# Mutations in an antibody Fv directed at bacterial CutA

The site on the bacterial divalent-cation tolerance protein CutA posed a mixed chemical problem. Hydrophobic side chains from the N-terminus, a strand and a loop lay close to acidic and basic residues, some of them on a helix. A binder had to cover the nonpolar surface while supplying partners for the charges.

Target sequence: MTVEPEILVLSTTPTRAEAERLGRLLVDKKLVACVNIIPQITSIFLWEDSVATEEEVLLLMKSTMGRFDDIEKLIKEHHSYSVPEIIATPILKGSREYLSWIHEVTSRTS

Starting antibody Fv: VH: QVQLVQSGAEVRKPGASVKVSCKASGDTISFALISWVRQAPGQGLEWMGSIIPVLGETAYAQKFQGRVTITADESTSTAYMELSSLRSEDTAIYYCARGLAWLYAFFSWGKGTLVTVSS VL: DIQMTQSPSTLSASIGDRVTITCRASEGIKDWFAWYQQKPGKAPKLLIYKASKLQSGAPSRFSGSGSGTDFTLTISSLQPDDFATYYCQQDDTDPLTFGGGTKLEIK

All structures and outcomes described here were computed, and these predictions were not verified by measurement. Residues are numbered sequentially along each chain. H: and L: mark the binder's heavy and light chains, and unprefixed residues belong to the target. Each variant was made from, and compared with, the template, meaning the best design up to that point.

In the starting model, CDR-H3 contacted M1, V3, E6 and the helix bearing R96. CDR-H1 and CDR-H2 covered P5, P90, L92 and K93, while the light chain met M1, R96 and E97.

## H:L55->F + L:K30->Q

Given H:L55->F + L:K30->Q, the model predicted greatly diminished binding. In the template, H:L55 of CDR-H2 only grazed L92 and K93, and L:K30 of CDR-L1 formed a salt bridge with E97. The variant could not be placed reliably on the target. Removal of the charge or crowding by the phenyl ring could have been responsible, and the template was retained.

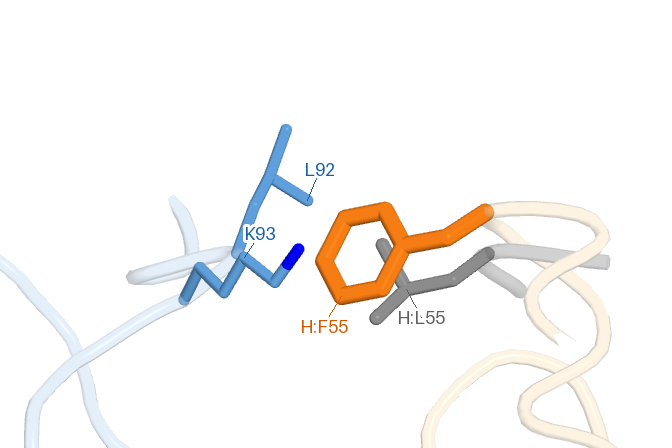
H:L55->F beside L92 and K93, with the old side chain gray, the new one orange and target residues blue. The close-ups each come from a single predicted structure, whose polar contacts are dashed; the text goes by what most predictions agree on, which may be fewer bonds.

## H:F31->D + L:D92->N

In the presence of H:F31->D + L:D92->N, predicted binding was much weaker. H:F31 of CDR-H1 had rested on P5, P90 and L92, whereas L:D92 of CDR-L3 had little contact with R96. No dependable pose emerged. A carboxylate is costly to bury against prolines and leucine, which offered a plausible reason, although the two mutations were not separated.

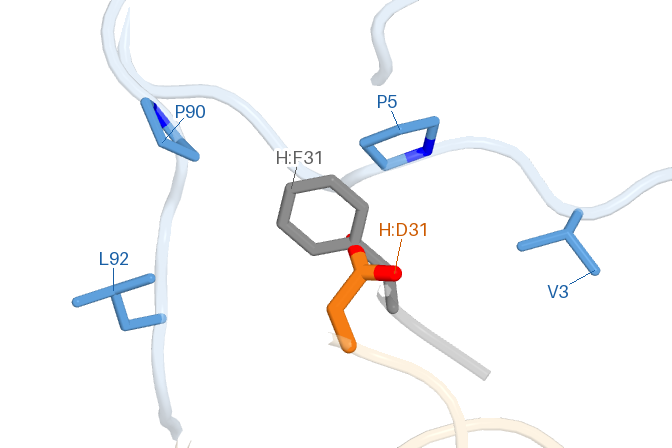
H:F31->D with V3, P5, P90 and L92.

## H:F107->W + L:D92->K

The binder carrying H:F107->W + L:D92->K was predicted to underperform the template. H:F107 of CDR-H3 had packed against M1 and V3, and the variant's position on the target was uncertain. The indole may have been too large, or the lysine may have been repelled by nearby R96.

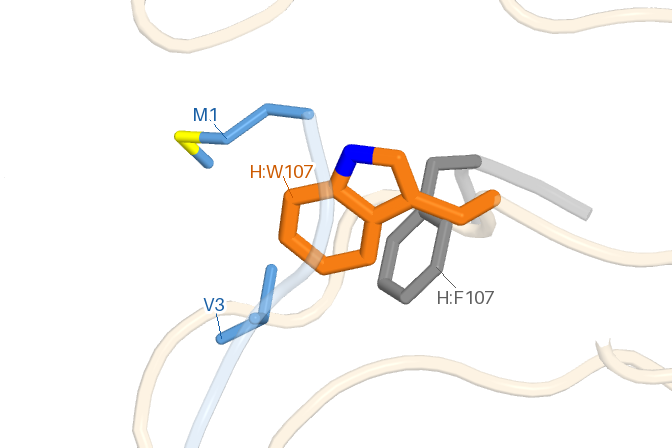
H:F107->W with M1 and V3.

## H:W102->F + H:F107->T

For H:W102->F + H:F107->T, the model expected reduced binding. H:W102 of CDR-H3 had lain against R96, L99, S100 and H103, hydrogen bonding to E6 and, through a backbone interaction, to R96. Phenylalanine lacks the indole NH donor, and threonine offers less surface for covering M1 and V3. Either loss could have mattered, but no trustworthy pose was available to show which.

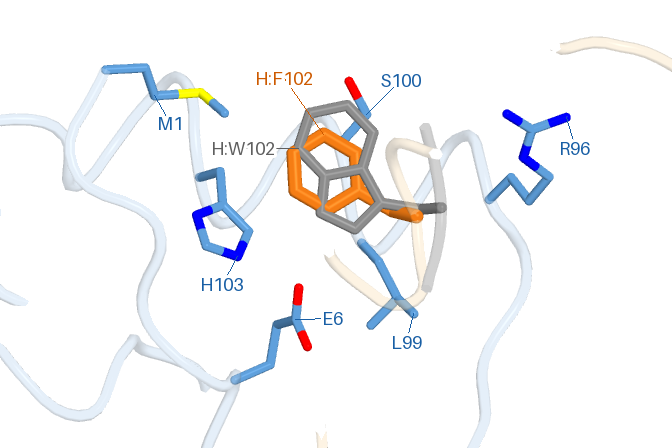
H:W102->F with M1, E6, R96, L99, S100 and H103.

## H:L100->T

With H:L100->T, binding appeared enhanced in the model. The CDR-H3 leucine had contacted M1 and V3. Threonine kept only M1, while H:W102 gained packing against that same methionine. The shorter side chain may have let the loop settle more closely around the N-terminus. This variant became the template.

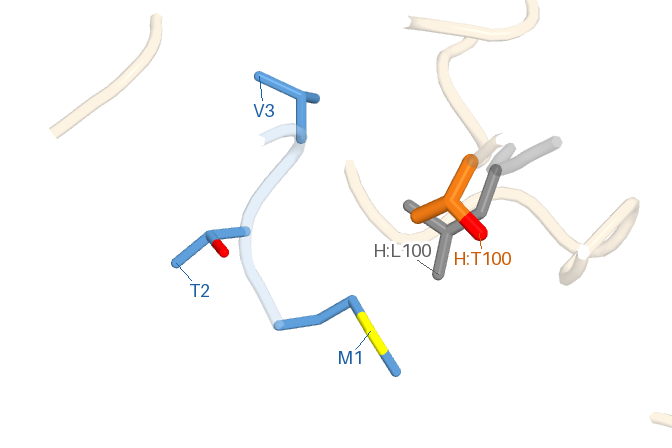
H:L100->T with M1, T2 and V3.

## H:L103->G

The variant bearing H:L103->G fell far below the template in predicted binding. H:L103 of CDR-H3 had packed against M1, and without it the model found no convincing arrangement. Glycine removes the nonpolar side chain and frees the backbone, so the mutation probably cost packing, loop rigidity or both.

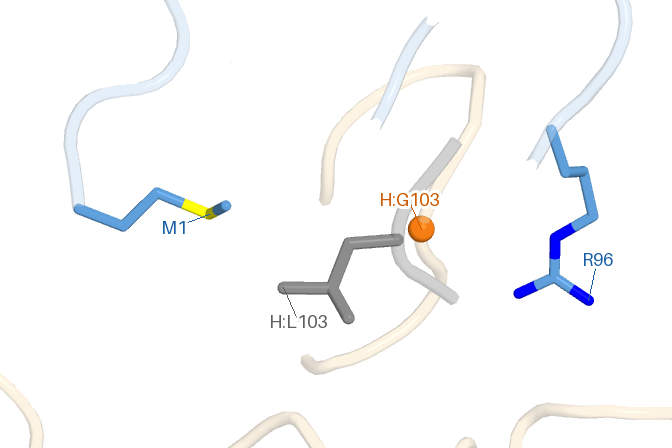
H:L103->G with M1 and R96.

## H:Y104->W + H:F107->Y

Given H:Y104->W + H:F107->Y, the expected binding was essentially unaltered. In CDR-H3, H:W104 lay against R96 as the tyrosine had, consistent with either ring suiting an arginine. H:Y107 retained V3 but lost the phenylalanine's contacts with M1 and T2. H:R98 also left V3, and H:T100 left M1. These losses brought no evident net penalty, and the template stayed unchanged.

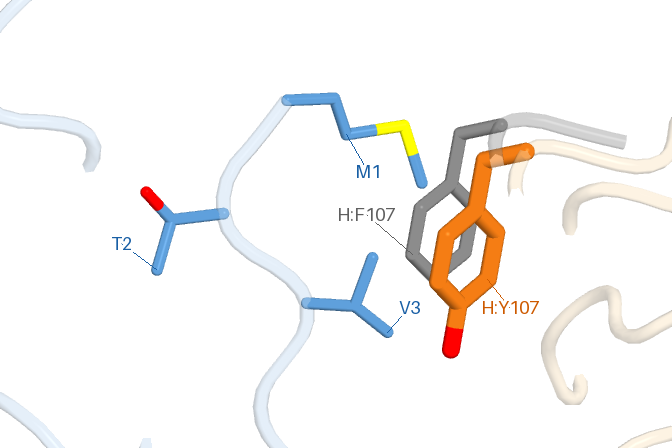
H:F107->Y with M1, T2 and V3.

## H:A101->K + H:F107->Y

In the presence of H:A101->K + H:F107->Y, predicted binding improved. H:A101 of CDR-H3 had made no stable contact. The lysine formed a salt bridge with E6, donated a hydrogen bond to the I91 backbone and packed against L92, making use of both its amine and its hydrocarbon stem.

H:Y107 covered M1 and V3 but not T2. H:T100 shifted from M1 to V3, H:R98 lost V3, and H:W102 gained a hydrogen bond to H103. The new contacts suggested a role for the lysine, though this pair alone could not apportion the gain. Both mutations entered the template.

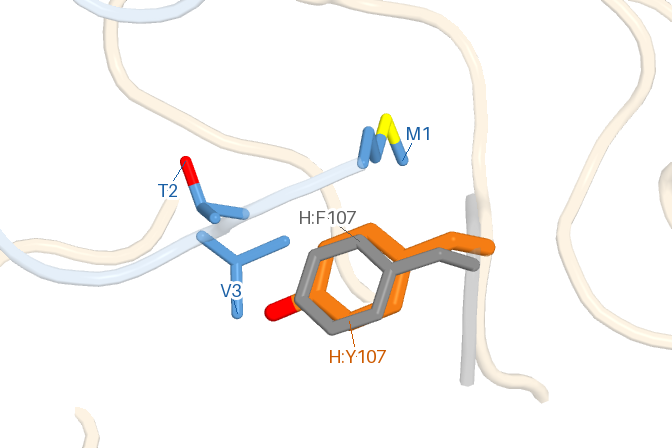
H:F107->Y with M1, T2 and V3.

## H:F31->Y + H:Y107->S

The binder carrying H:F31->Y + H:Y107->S was predicted to bind less well than the template. H:Y31 preserved the packing on P5 and P90, but H:S107 scarcely reached M1 and V3. Contacts of H:L55 with L92, H:W102 with R96 and L:W32 with E97 disappeared, while L:D92 gained a backbone hydrogen bond with R96. Uncovering the N-terminus seemed the likelier cause, although a cost from the added hydroxyl at H:31 was not excluded.

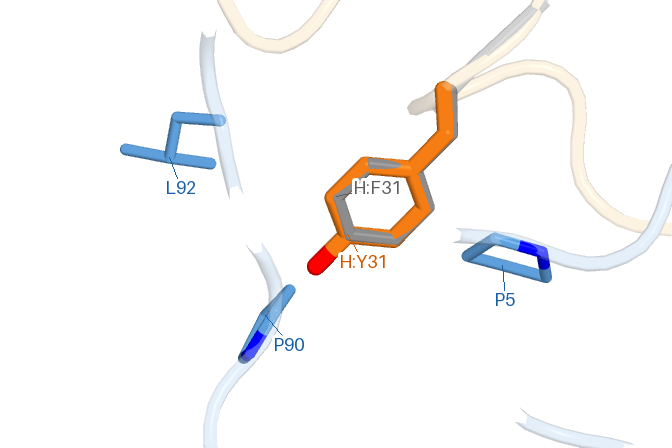
H:F31->Y with P5, P90 and L92.

## H:K101->S

For H:K101->S, the model expected diminished binding. Serine still hydrogen bonded to E6, but the salt bridge, the bond to the I91 backbone and the packing on L92 were gone. H:L55 also lost L92, and H:W102 lost its hydrogen bond to H103. This single mutation supported a contribution from the lysine itself, probably through its charge and reach.

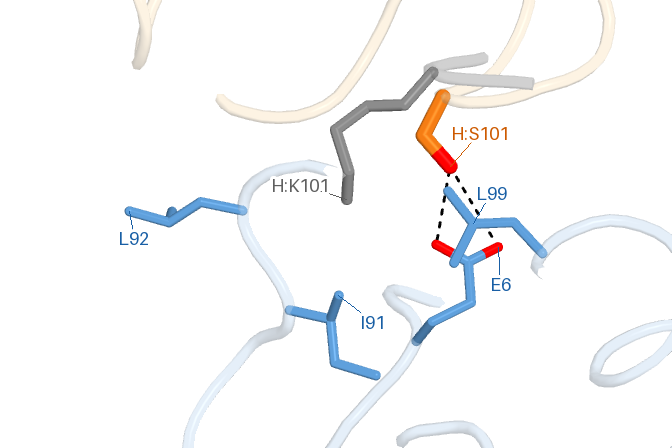
H:K101->S with E6, I91, L92 and L99.

## H:Y107->M + L:D92->N

With H:Y107->M + L:D92->N, binding appeared weaker in the model. Methionine kept the tyrosine's contact with V3 but not with M1. L:N92, like the aspartate, only brushed R96. A flexible chain may have covered the N-terminus less well than a ring, though removing a negative charge near R96 could also have contributed.

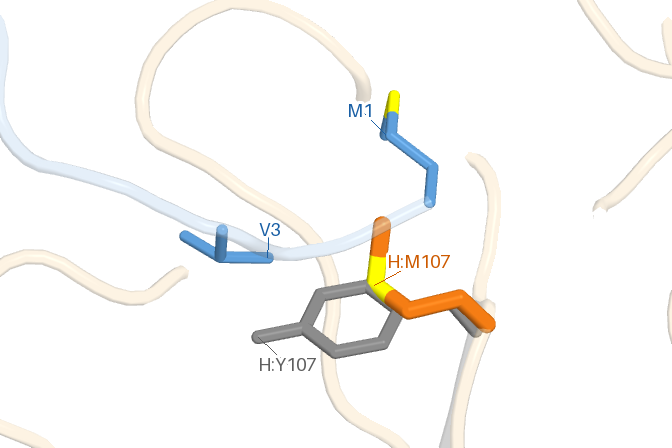
H:Y107->M with M1 and V3.

## H:Y107->P + L:Y49->D

The variant bearing H:Y107->P + L:Y49->D was predicted to underperform the template by a wide margin. Proline contacted M1 but no longer V3. The framework residue L:Y49 had also packed against M1, whereas the aspartate made no lasting contact. Aromatic cover of the N-terminus was thus withdrawn from both chains, and proline may additionally have distorted CDR-H3.

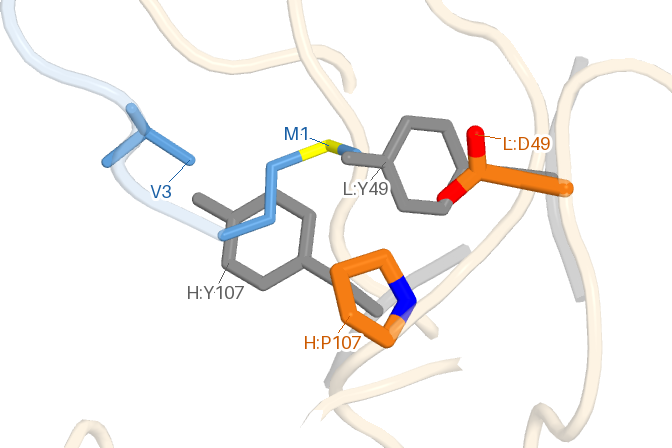
H:Y107->P + L:Y49->D with M1 and V3.

## L:W32->F

Given L:W32->F, the model predicted sharply reduced binding. The CDR-L1 tryptophan had spanned R96 and E97, while phenylalanine reached only R96. H:W102 lost its packing on R96, and H:L55 that on L92. New hydrogen bonds, from L:Y49 to the M1 backbone and a backbone bond between L:D92 and R96, did not compensate. The larger ring may have helped organize the residues around R96, but the contacts only partly explained so large an effect.

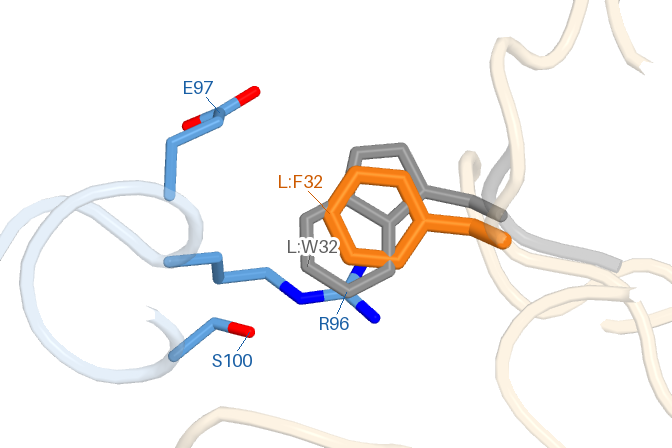
L:W32->F with R96, E97 and S100.

## H:A32->S + L:Y49->W

In the presence of H:A32->S + L:Y49->W, predicted binding was enhanced. Neither alanine nor serine at H:32 in CDR-H1 contacted the target consistently. L:W49 packed against M1 as the tyrosine had, and H:L55 lost its contact with L92. The broader indole may have covered the methionine better, or serine may have acted indirectly, but the contacts did not resolve this. Both mutations were carried forward.

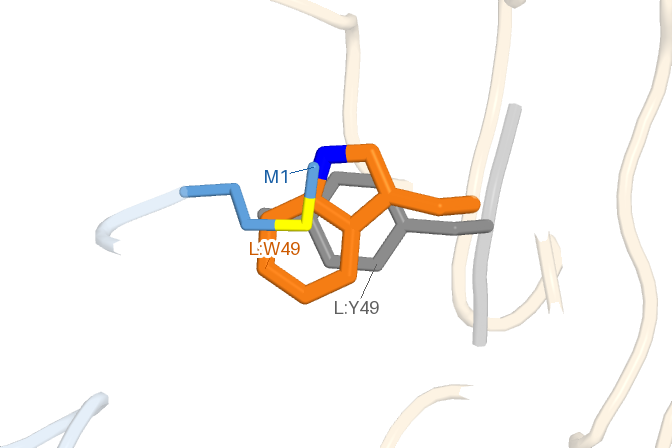
L:Y49->W with M1.

## H:W102->S

The binder carrying H:W102->S was predicted to bind far less well than the template. Serine retained contact with R96 and L99, including the backbone hydrogen bond with R96, and formed hydrogen bonds with S100. However, the tryptophan's packing on M1, S100 and H103 and its bonds to E6 and H103 were lost, as was the L:K30 salt bridge with E97. H:L103 gained contacts with S100 and H103, and H:L55 regained L92, but these apparently could not replace the indole.

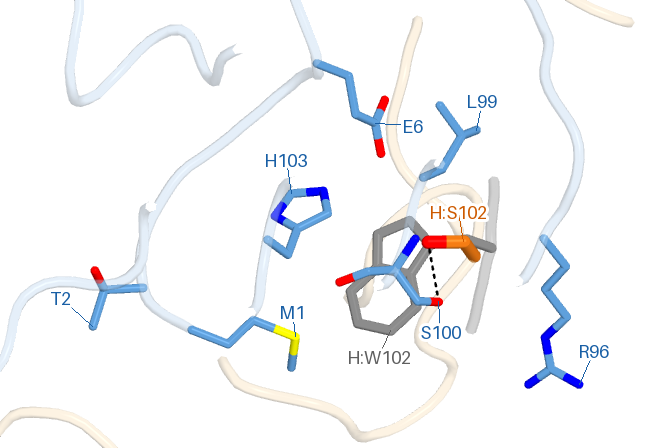
H:W102->S with M1, T2, E6, R96, L99, S100 and H103.

## H:Y107->R + L:D91->L

For H:Y107->R + L:D91->L, the model expected much poorer binding. L:D91 of CDR-L3 had held R96 through a salt bridge and a backbone hydrogen bond, and H:Y107 had covered M1 and V3. The variant gave no reliable pose. It removed a counter-charge for R96 and put a charge at a nonpolar patch, either of which could have been disruptive.

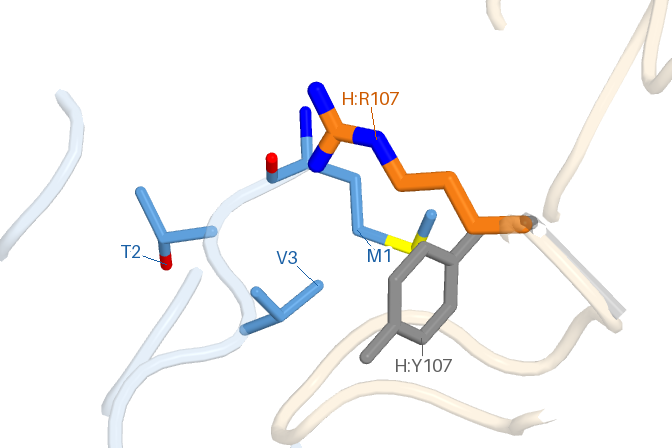
H:Y107->R, overlaid on the template's pose, with M1, T2 and V3.

## H:L55->I

With H:L55->I, binding appeared about unchanged in the model. Isoleucine packed against K93 just as leucine had, suggesting that this contact tolerated either aliphatic shape. The template was kept.

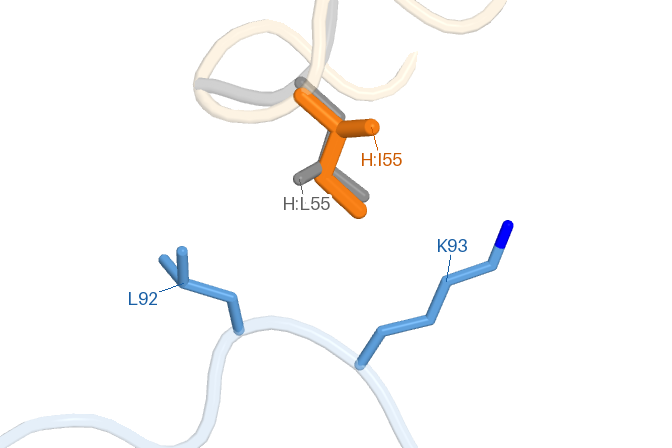
H:L55->I with L92 and K93.

## The final design and the preferences of the site

The best design combined H:A32->S + H:L100->T + H:A101->K + H:F107->Y + L:Y49->W. It was predicted to bind far better than the starting Fv, and its interface was modelled with confidence.

Final antibody Fv: VH: QVQLVQSGAEVRKPGASVKVSCKASGDTISFSLISWVRQAPGQGLEWMGSIIPVLGETAYAQKFQGRVTITADESTSTAYMELSSLRSEDTAIYYCARGTKWLYAFYSWGKGTLVTVSS VL: DIQMTQSPSTLSASIGDRVTITCRASEGIKDWFAWYQQKPGKAPKLLIWKASKLQSGAPSRFSGSGSGTDFTLTISSLQPDDFATYYCQQDDTDPLTFGGGTKLEIK

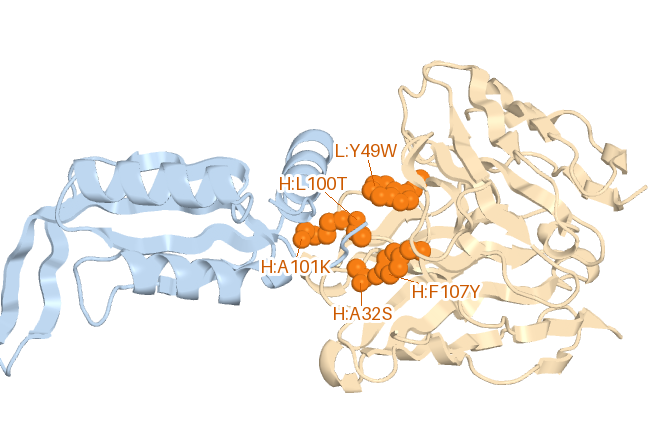
The final complex, with the target pale blue, the binder pale orange and side chains differing from the start as orange spheres.

The predictions favored large aromatic residues against the helix, particularly tryptophan at H:102 and L:32, with tyrosine or tryptophan at H:104. Around M1 and V3 they favored leucine at H:103 and the smaller threonine at H:100. The better designs also had phenylalanine or tyrosine at H:107 and an aromatic residue at L:49, although these positions were only varied alongside others. H:F31 covered P5 and P90, H:V54 covered L92, and H:55 accepted leucine or isoleucine.

Among charged residues, the predictions most directly favored lysine at H:101, opposite E6. The final model also paired H:E57 with K93, L:D91 with R96 and L:K30 with E97, though none of these was tested alone. The predictions argued against shrinking H:W102, H:L103, H:K101 or L:W32 and, less directly, against removing salt bridges or placing charges on the nonpolar patches.